Editing a nanobody against a TY-Chap domain protein

The target is a TY-Chap N-terminal domain-containing protein from Arcicella, and the sequence used here may be just one domain of it. The site spans several strands and their neighbouring loops, with a mix of aromatic, polar and charged side chains.

Target sequence: MNTALIKIAINKILKEGGDSNYFVIDITKDYYIQAASSKGAEDVFCEAVSNQYLSKESKLSEEQLAKLKQIGWNTPTENNVNFFIERPANNNAAIEALANFISTTISTVYSTDALSKESFQFHLA

Starting nanobody sequence: QLQLVESGGGLVQAGGSMRLSCAASRNIANFLVGWHRQAPGKQRELVAKIIGSYIYYADSVKGRFTISRDNTKNTVYLQMNSLKVEDTAVYYCAAWPLREKAEYWGQGTQVTVSS

All structures and binding effects described here come from computation, not measurement. Residues are numbered sequentially along each chain, without an antibody numbering scheme. Each step edits the incumbent, the best design so far, in or beside its binding loops, CDR1, CDR2 and CDR3.

Step 1 changes the binder's asparagine 30 to glutamine in CDR1. Asn30 hydrogen-bonds to the target's Tyr32 and Asn82 and rests against its Tyr53. With this edit included, the binder is predicted to track the incumbent closely. The longer amide keeps both tyrosine contacts, which may be enough, though the Asn82 bond goes, as does a bond from binder Arg99 to the target's Lys29 backbone. The starting design stays.

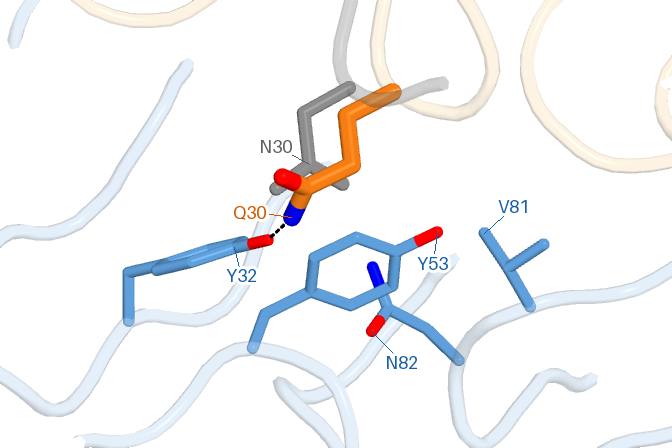
Asparagine 30 to glutamine, with the old side chain gray, the new one orange, and target Tyr32, Tyr53, Val81 and Asn82 blue. Here and below, any dashes link polar atoms that lie close in one sampled model; the text follows the consensus of the predictions, so the two can differ.

Step 2 changes isoleucine 51 to leucine in CDR2, where Ile51 lies against the target's Tyr22 and Ala36. Following this edit, predicted binding is greatly enhanced. Leu51 instead meets target Phe45 and Glu47. The two side chains are equal in size but branch at different carbons, so shape probably explains the gain. This variant becomes the incumbent.

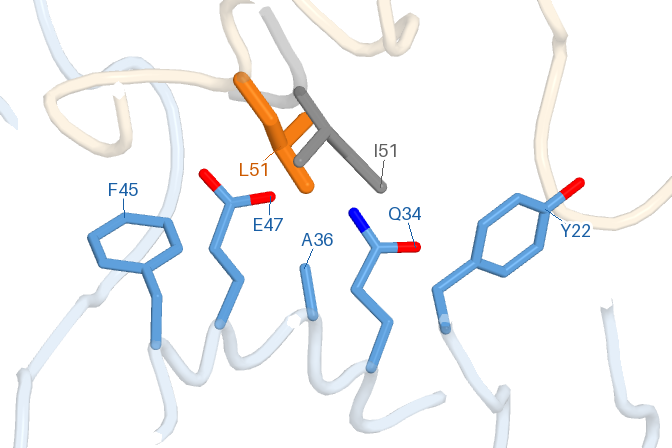
Isoleucine 51 to leucine, with target Tyr22, Ala36, Phe45 and Glu47.

Step 3 changes serine 53 to glycine in CDR2. Ser53 hydrogen-bonds to target Asn80 through both backbone and side chain. All told, the variant is predicted to bind far more weakly, and it is dropped. Gly53 keeps only the backbone bond, binder Leu51 leaves target Phe45 and Glu47, and binder Asn71 loses its bond to the target's Glu78 backbone. In this setting, removing the side chain seems to unsettle its neighbours.

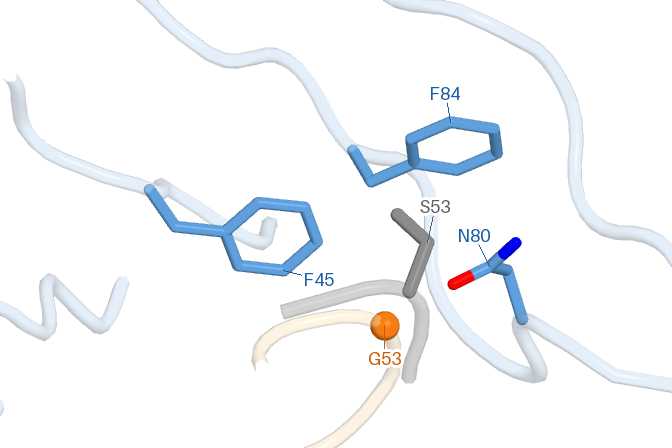
Serine 53 to glycine, with target Phe45, Asn80 and Phe84.

Step 4 changes asparagine 30 to methionine and, in CDR3, arginine 99 to valine. Asn30 contacts target Tyr32, Tyr53 and Asn82. Arg99 forms a salt bridge with the target's Asp26, bonds to its backbone at Thr28 and Lys29, and leans on its Tyr32. As long as both edits are included, the binder is expected to fall far short of the incumbent. The variant cannot be placed reliably on the target, so its contacts are unknown. Losing polar anchors is a plausible cause, but neither edit can be singled out, and neither is kept.

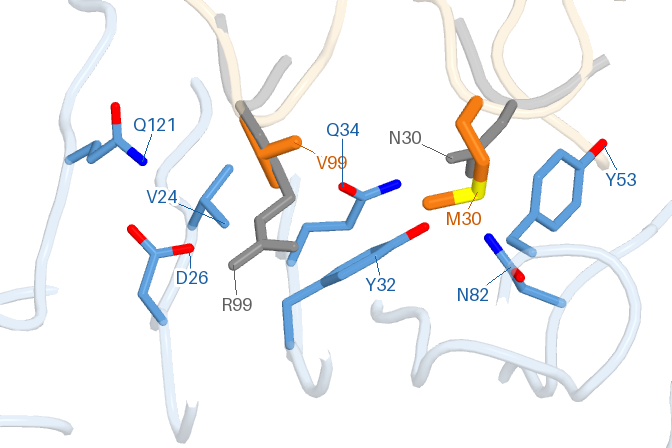
Asparagine 30 to methionine and arginine 99 to valine, laid onto the earlier design's pose, with target Asp26, Tyr32, Tyr53 and Asn82.

Step 5 changes alanine 29 to glycine in CDR1, together with serine 53 to glycine. Ala29 touches target Val81, and Ser53 bonds to target Asn80. Following these edits, modelled binding is enhanced, and both are carried forward. Gly29 only grazes target Tyr53 and Val81, while Gly53 keeps its backbone bond. Binder Asn27 now engages target Tyr53, and the binder's Asn30 backbone bonds to target Gln34, although its Leu51 and Leu98 lose some packing. This variant differs from that of step 3 only by Gly29, which may let CDR1 settle more favorably.

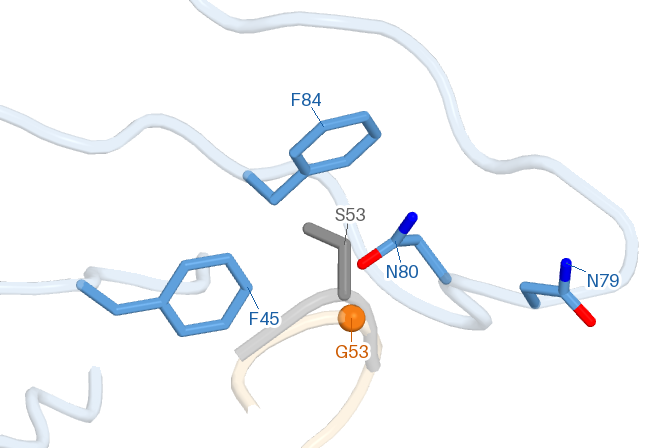
Serine 53 to glycine, with target Phe45, Asn79, Asn80 and Phe84.

Step 6 changes glycine 53 to threonine, at a residue whose backbone bonds to target Asn80. All told, the threonine variant is computed to bind far more weakly, so glycine stays. Thr53 adds a bond to Asn80 and presses against target Asn79 and Asn80. However, binder Trp96 and Leu98 lose their backbone bonds to target Tyr22, and Leu98 leaves target Phe23. The local gain appears to come at the expense of CDR3's fit.

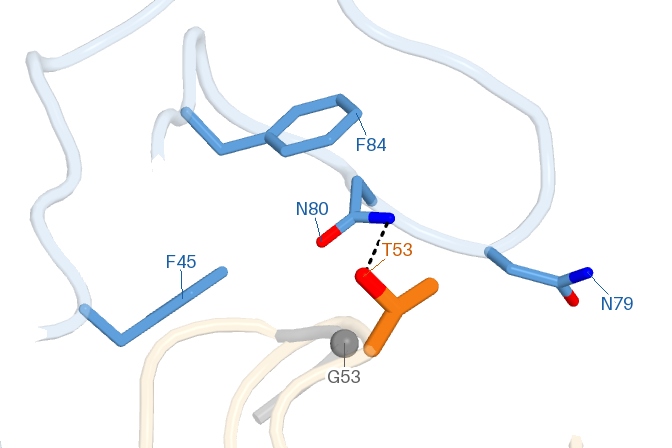
Glycine 53 to threonine, with target Phe45, Asn79 and Asn80.

Step 7 changes proline 97 to leucine and leucine 98 to isoleucine in CDR3. Pro97 just brushes target Tyr22. Leu98 sits among target Tyr22, Phe23, Val24, Gln121, Phe122 and His123, with backbone bonds to Tyr22 and Gln121. With this pair included, the binder is predicted to underperform the incumbent by a wide margin. Leu97 adds little contact, while Ile98 loses Phe23 and the Gln121 bond. Losing proline's rigidity or moving the side-chain branch could distort the loop, but the effects cannot be separated. Both edits are dropped.

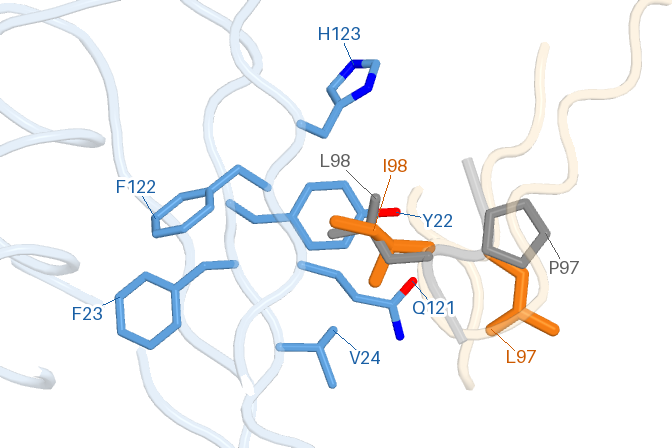
Proline 97 to leucine and leucine 98 to isoleucine, with target Tyr22, Phe23, Val24, Gln121, Phe122 and His123.

Step 8 changes asparagine 27 to aspartate in CDR1. Asn27 lies against target Tyr53 and hydrogen-bonds to it. Following the edit, predicted binding is enhanced, giving a new incumbent. Asp27 keeps those contacts and adds a bond to target Gln52. A carboxylate is a strong hydrogen-bond acceptor, which probably suits the neighbouring amide and hydroxyl donors.

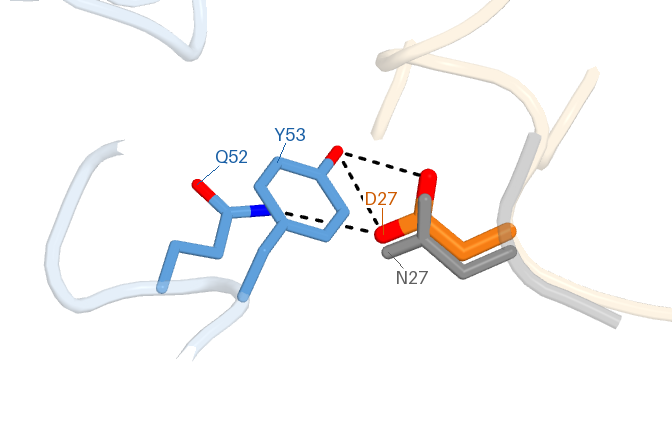
Asparagine 27 to aspartate, with target Gln52 and Tyr53.

Step 9 changes leucine 32 to tyrosine in CDR1 and lysine 49 to leucine in CDR2. Leu32 touches target Tyr22, while Lys49 lies along target Asp19 and Ser20 and bonds to the target backbone at Asp19 and Ser37. All told, this variant is expected to bind more weakly and is set aside. The new tyrosine still meets Tyr22, but Leu49 keeps only the Ser20 contact, and binder Asn30 and Trp96 lose hydrogen bonds. The missing polar contacts may be responsible, through either edit or both.

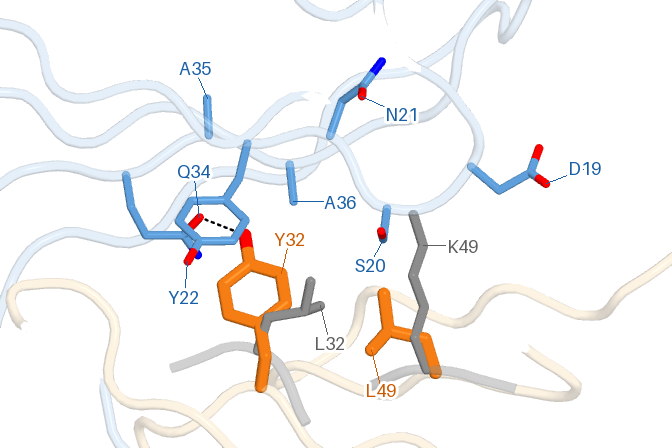
Leucine 32 to tyrosine and lysine 49 to leucine, with target Asp19, Ser20 and Tyr22.

Step 10 changes leucine 32 to tyrosine alone, again where the binder touches target Tyr22. As long as this edit is included, the binder is predicted to underperform the incumbent, so leucine stays. The Tyr22 contact survives, but binder Trp96 loses its hold on target Tyr22 and His123, and binder Asn30 its bond to target Gln34. The larger ring probably displaces its neighbours. Since tyrosine is costly by itself, the effect of Leu49 remains unresolved.

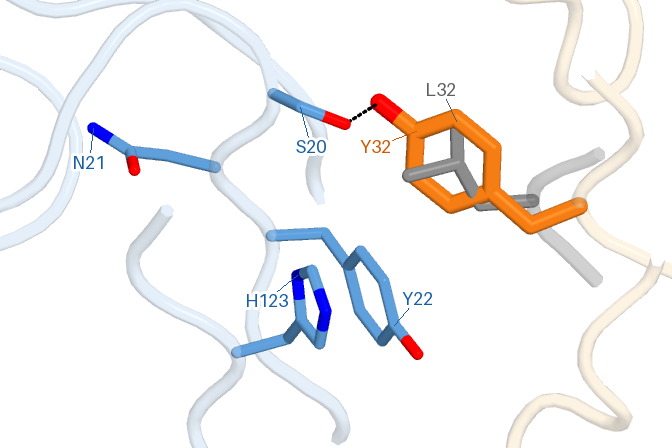
Leucine 32 to tyrosine, with target Ser20, Asn21, Tyr22 and His123.

Step 11 changes asparagine 30 to tyrosine and, in CDR2, tyrosine 54 to aspartate. Asn30 bonds to target Tyr32 and Gln34 and touches target Tyr53. Tyr54 covers target Ala36, Ser37 and Phe45 and bonds to the Ser37 backbone. Following these edits, computed binding is sharply reduced, and neither is kept. No trustworthy bound arrangement emerges. Crowding at position 30 or a charge on a largely nonpolar patch could each contribute, but both ideas are conjecture.

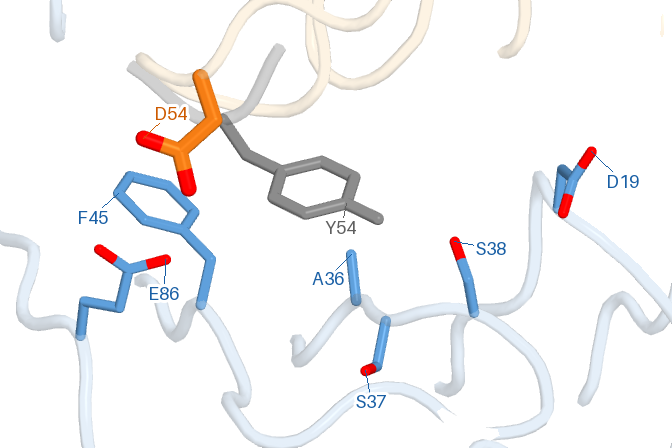
Tyrosine 54 to aspartate, with target Ala36, Ser37, Phe45 and Glu86.

Step 12 returns glycine 53 to serine, where the binder's backbone bonds to target Asn80. All told, the serine variant is predicted to bind about as well, and the incumbent stays. Ser53 regains its side-chain bond to Asn80, and binder Leu51 again touches target Glu47. The contrast with step 3 suggests that serine's value depends on the rest of the binder, which now carries Gly29 and Asp27.

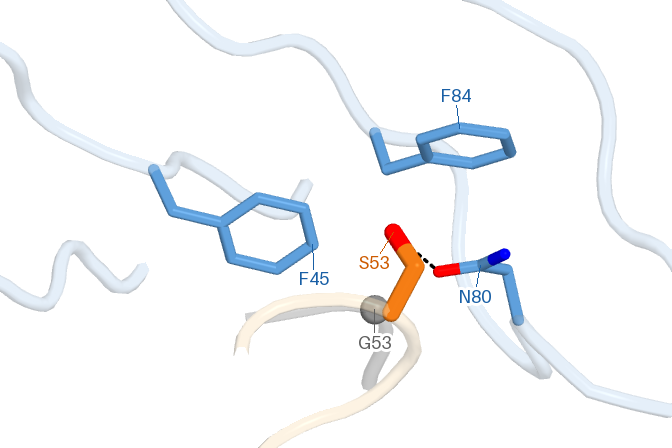
Glycine 53 to serine, with target Phe45, Asn80 and Phe84.

Step 13 returns leucine 51 to isoleucine. In the incumbent, Leu51 rests on target Tyr22. With isoleucine included, the binder is expected to underperform the incumbent, and the edit is dropped. Ile51 only skims target Tyr22, Gln34, Ala36 and Phe45, and binder Asn30, Trp96 and Leu98 lose backbone bonds. As in step 2, branching next to the backbone seems to fit this surface less well.

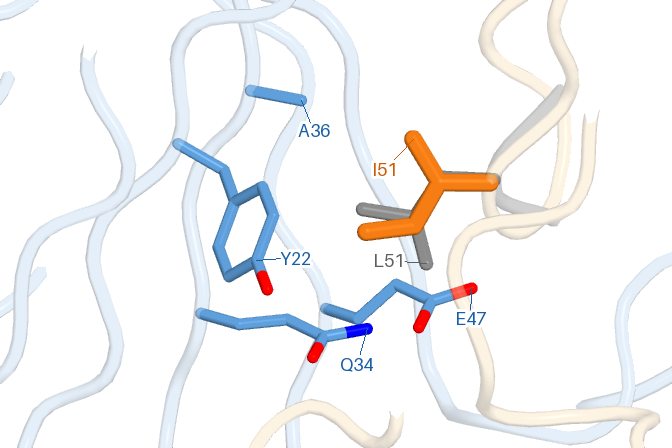
Leucine 51 to isoleucine, with target Tyr22, Gln34, Ala36 and Glu47.

Step 14 changes tyrosine 54 to valine. Tyr54 spans target Ala36, Ser37 and Phe45 and bonds to the Ser37 backbone. Following this edit, modelled binding is reduced, so the incumbent stands. Val54 reaches only Phe45, and binder Asn30, Trp96 and Leu98 again lose backbone bonds. Valine is probably too short to cover the patch.

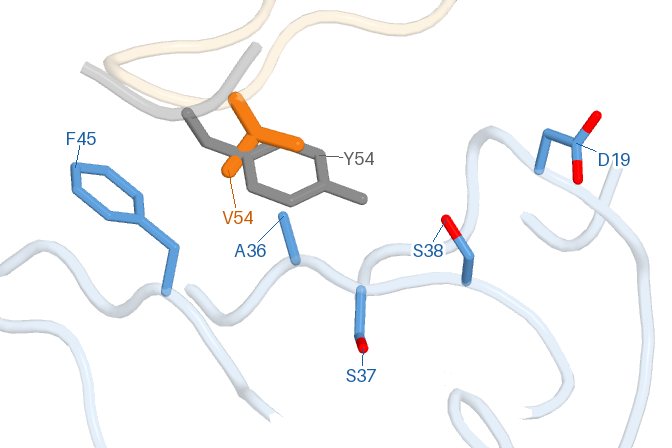
Tyrosine 54 to valine, with target Ala36, Ser37 and Phe45.

Step 15 changes tyrosine 54 to tryptophan, starting from the same contacts with target Ala36, Ser37 and Phe45. All told, the tryptophan variant is predicted to bind more strongly, and it becomes the incumbent. Trp54 gives up the Ser37 hydrogen bond but keeps the packing and extends it to target Ser20. Broad aromatic coverage appears to matter more than that bond.

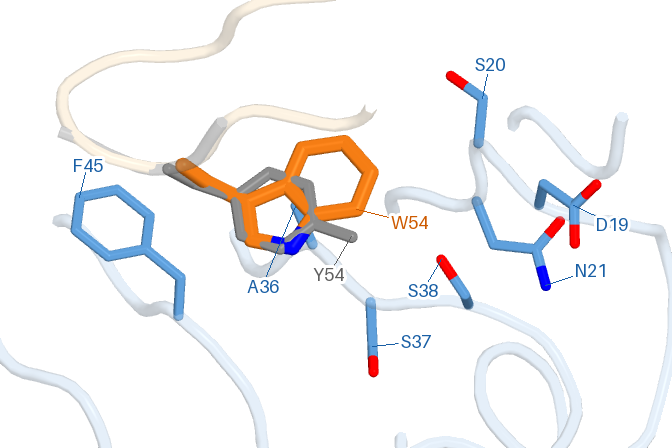
Tyrosine 54 to tryptophan, with target Ser20, Ala36, Ser37 and Phe45.

Step 16 changes glycine 53 to alanine, again at the backbone bond to target Asn80. As long as alanine is included, the binder is predicted to trail far behind the incumbent, so glycine is kept. Ala53 holds the bond and touches target Phe45, while binder Leu51 loses target Tyr22. These contacts do not fully explain so large a drop, and neither does size, since the larger serine is tolerated.

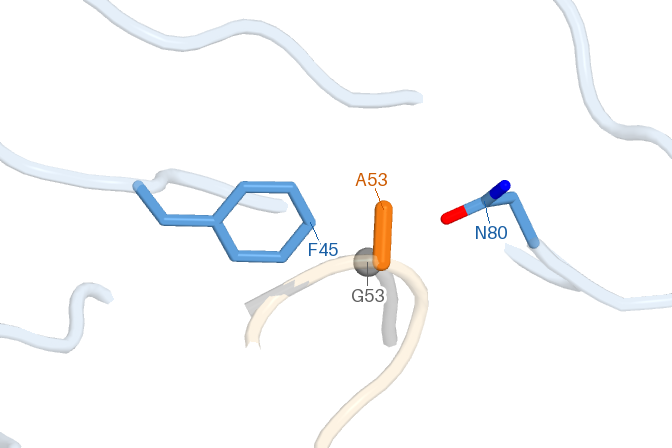
Glycine 53 to alanine, with target Phe45 and Asn80.

The best design overall comes from step 15 and is predicted to bind far more strongly than the start, with a confidently modelled interface. It carries asparagine 27 to aspartate, alanine 29 to glycine, isoleucine 51 to leucine, serine 53 to glycine and tyrosine 54 to tryptophan.

Final nanobody sequence: QLQLVESGGGLVQAGGSMRLSCAASRDIGNFLVGWHRQAPGKQRELVAKILGGWIYYADSVKGRFTISRDNTKNTVYLQMNSLKVEDTAVYYCAAWPLREKAEYWGQGTQVTVSS

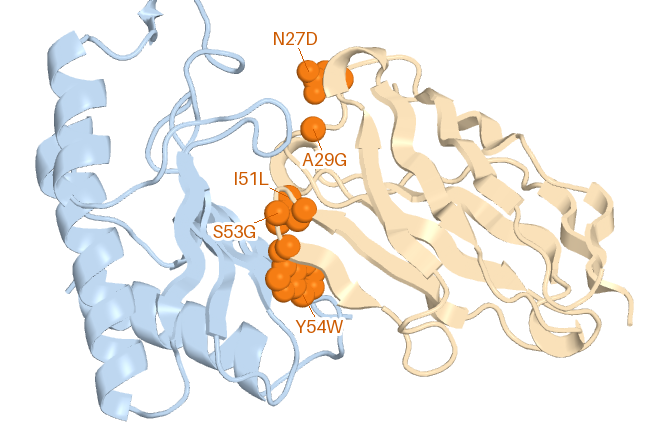
The whole final complex, with the target pale blue, the binder pale orange, and side chains that differ from the start as orange spheres.

Against this target, the predictions favor well-fitted nonpolar side chains over the strands and polar partners around them. In CDR2, they favor a large aromatic at 54 over target Ser20, Ala36, Ser37 and Phe45, and leucine at 51 beside target Tyr22. In CDR1, they favor aspartate at 27 facing target Gln52 and Tyr53, glycine at 29, an amide at 30 facing target Tyr32, and leucine at 32. CDR3 is best left as it is on this evidence, with the Trp96 and Leu98 backbones bonded to target Tyr22, Leu98 nestled on the strands, and Arg99 paired with target Asp26, although its residues are only ever edited in combination.

The predictions disfavor tyrosine at binder position 32, isoleucine at 51, valine at 54, and alanine or threonine at 53. Position 53 accepts serine, or glycine when Gly29 accompanies it. Several weaker variants keep or add contacts at the edited residue while losing backbone bonds to target Tyr22 or Gln34, so the predictions tend to favor edits that leave those bonds intact.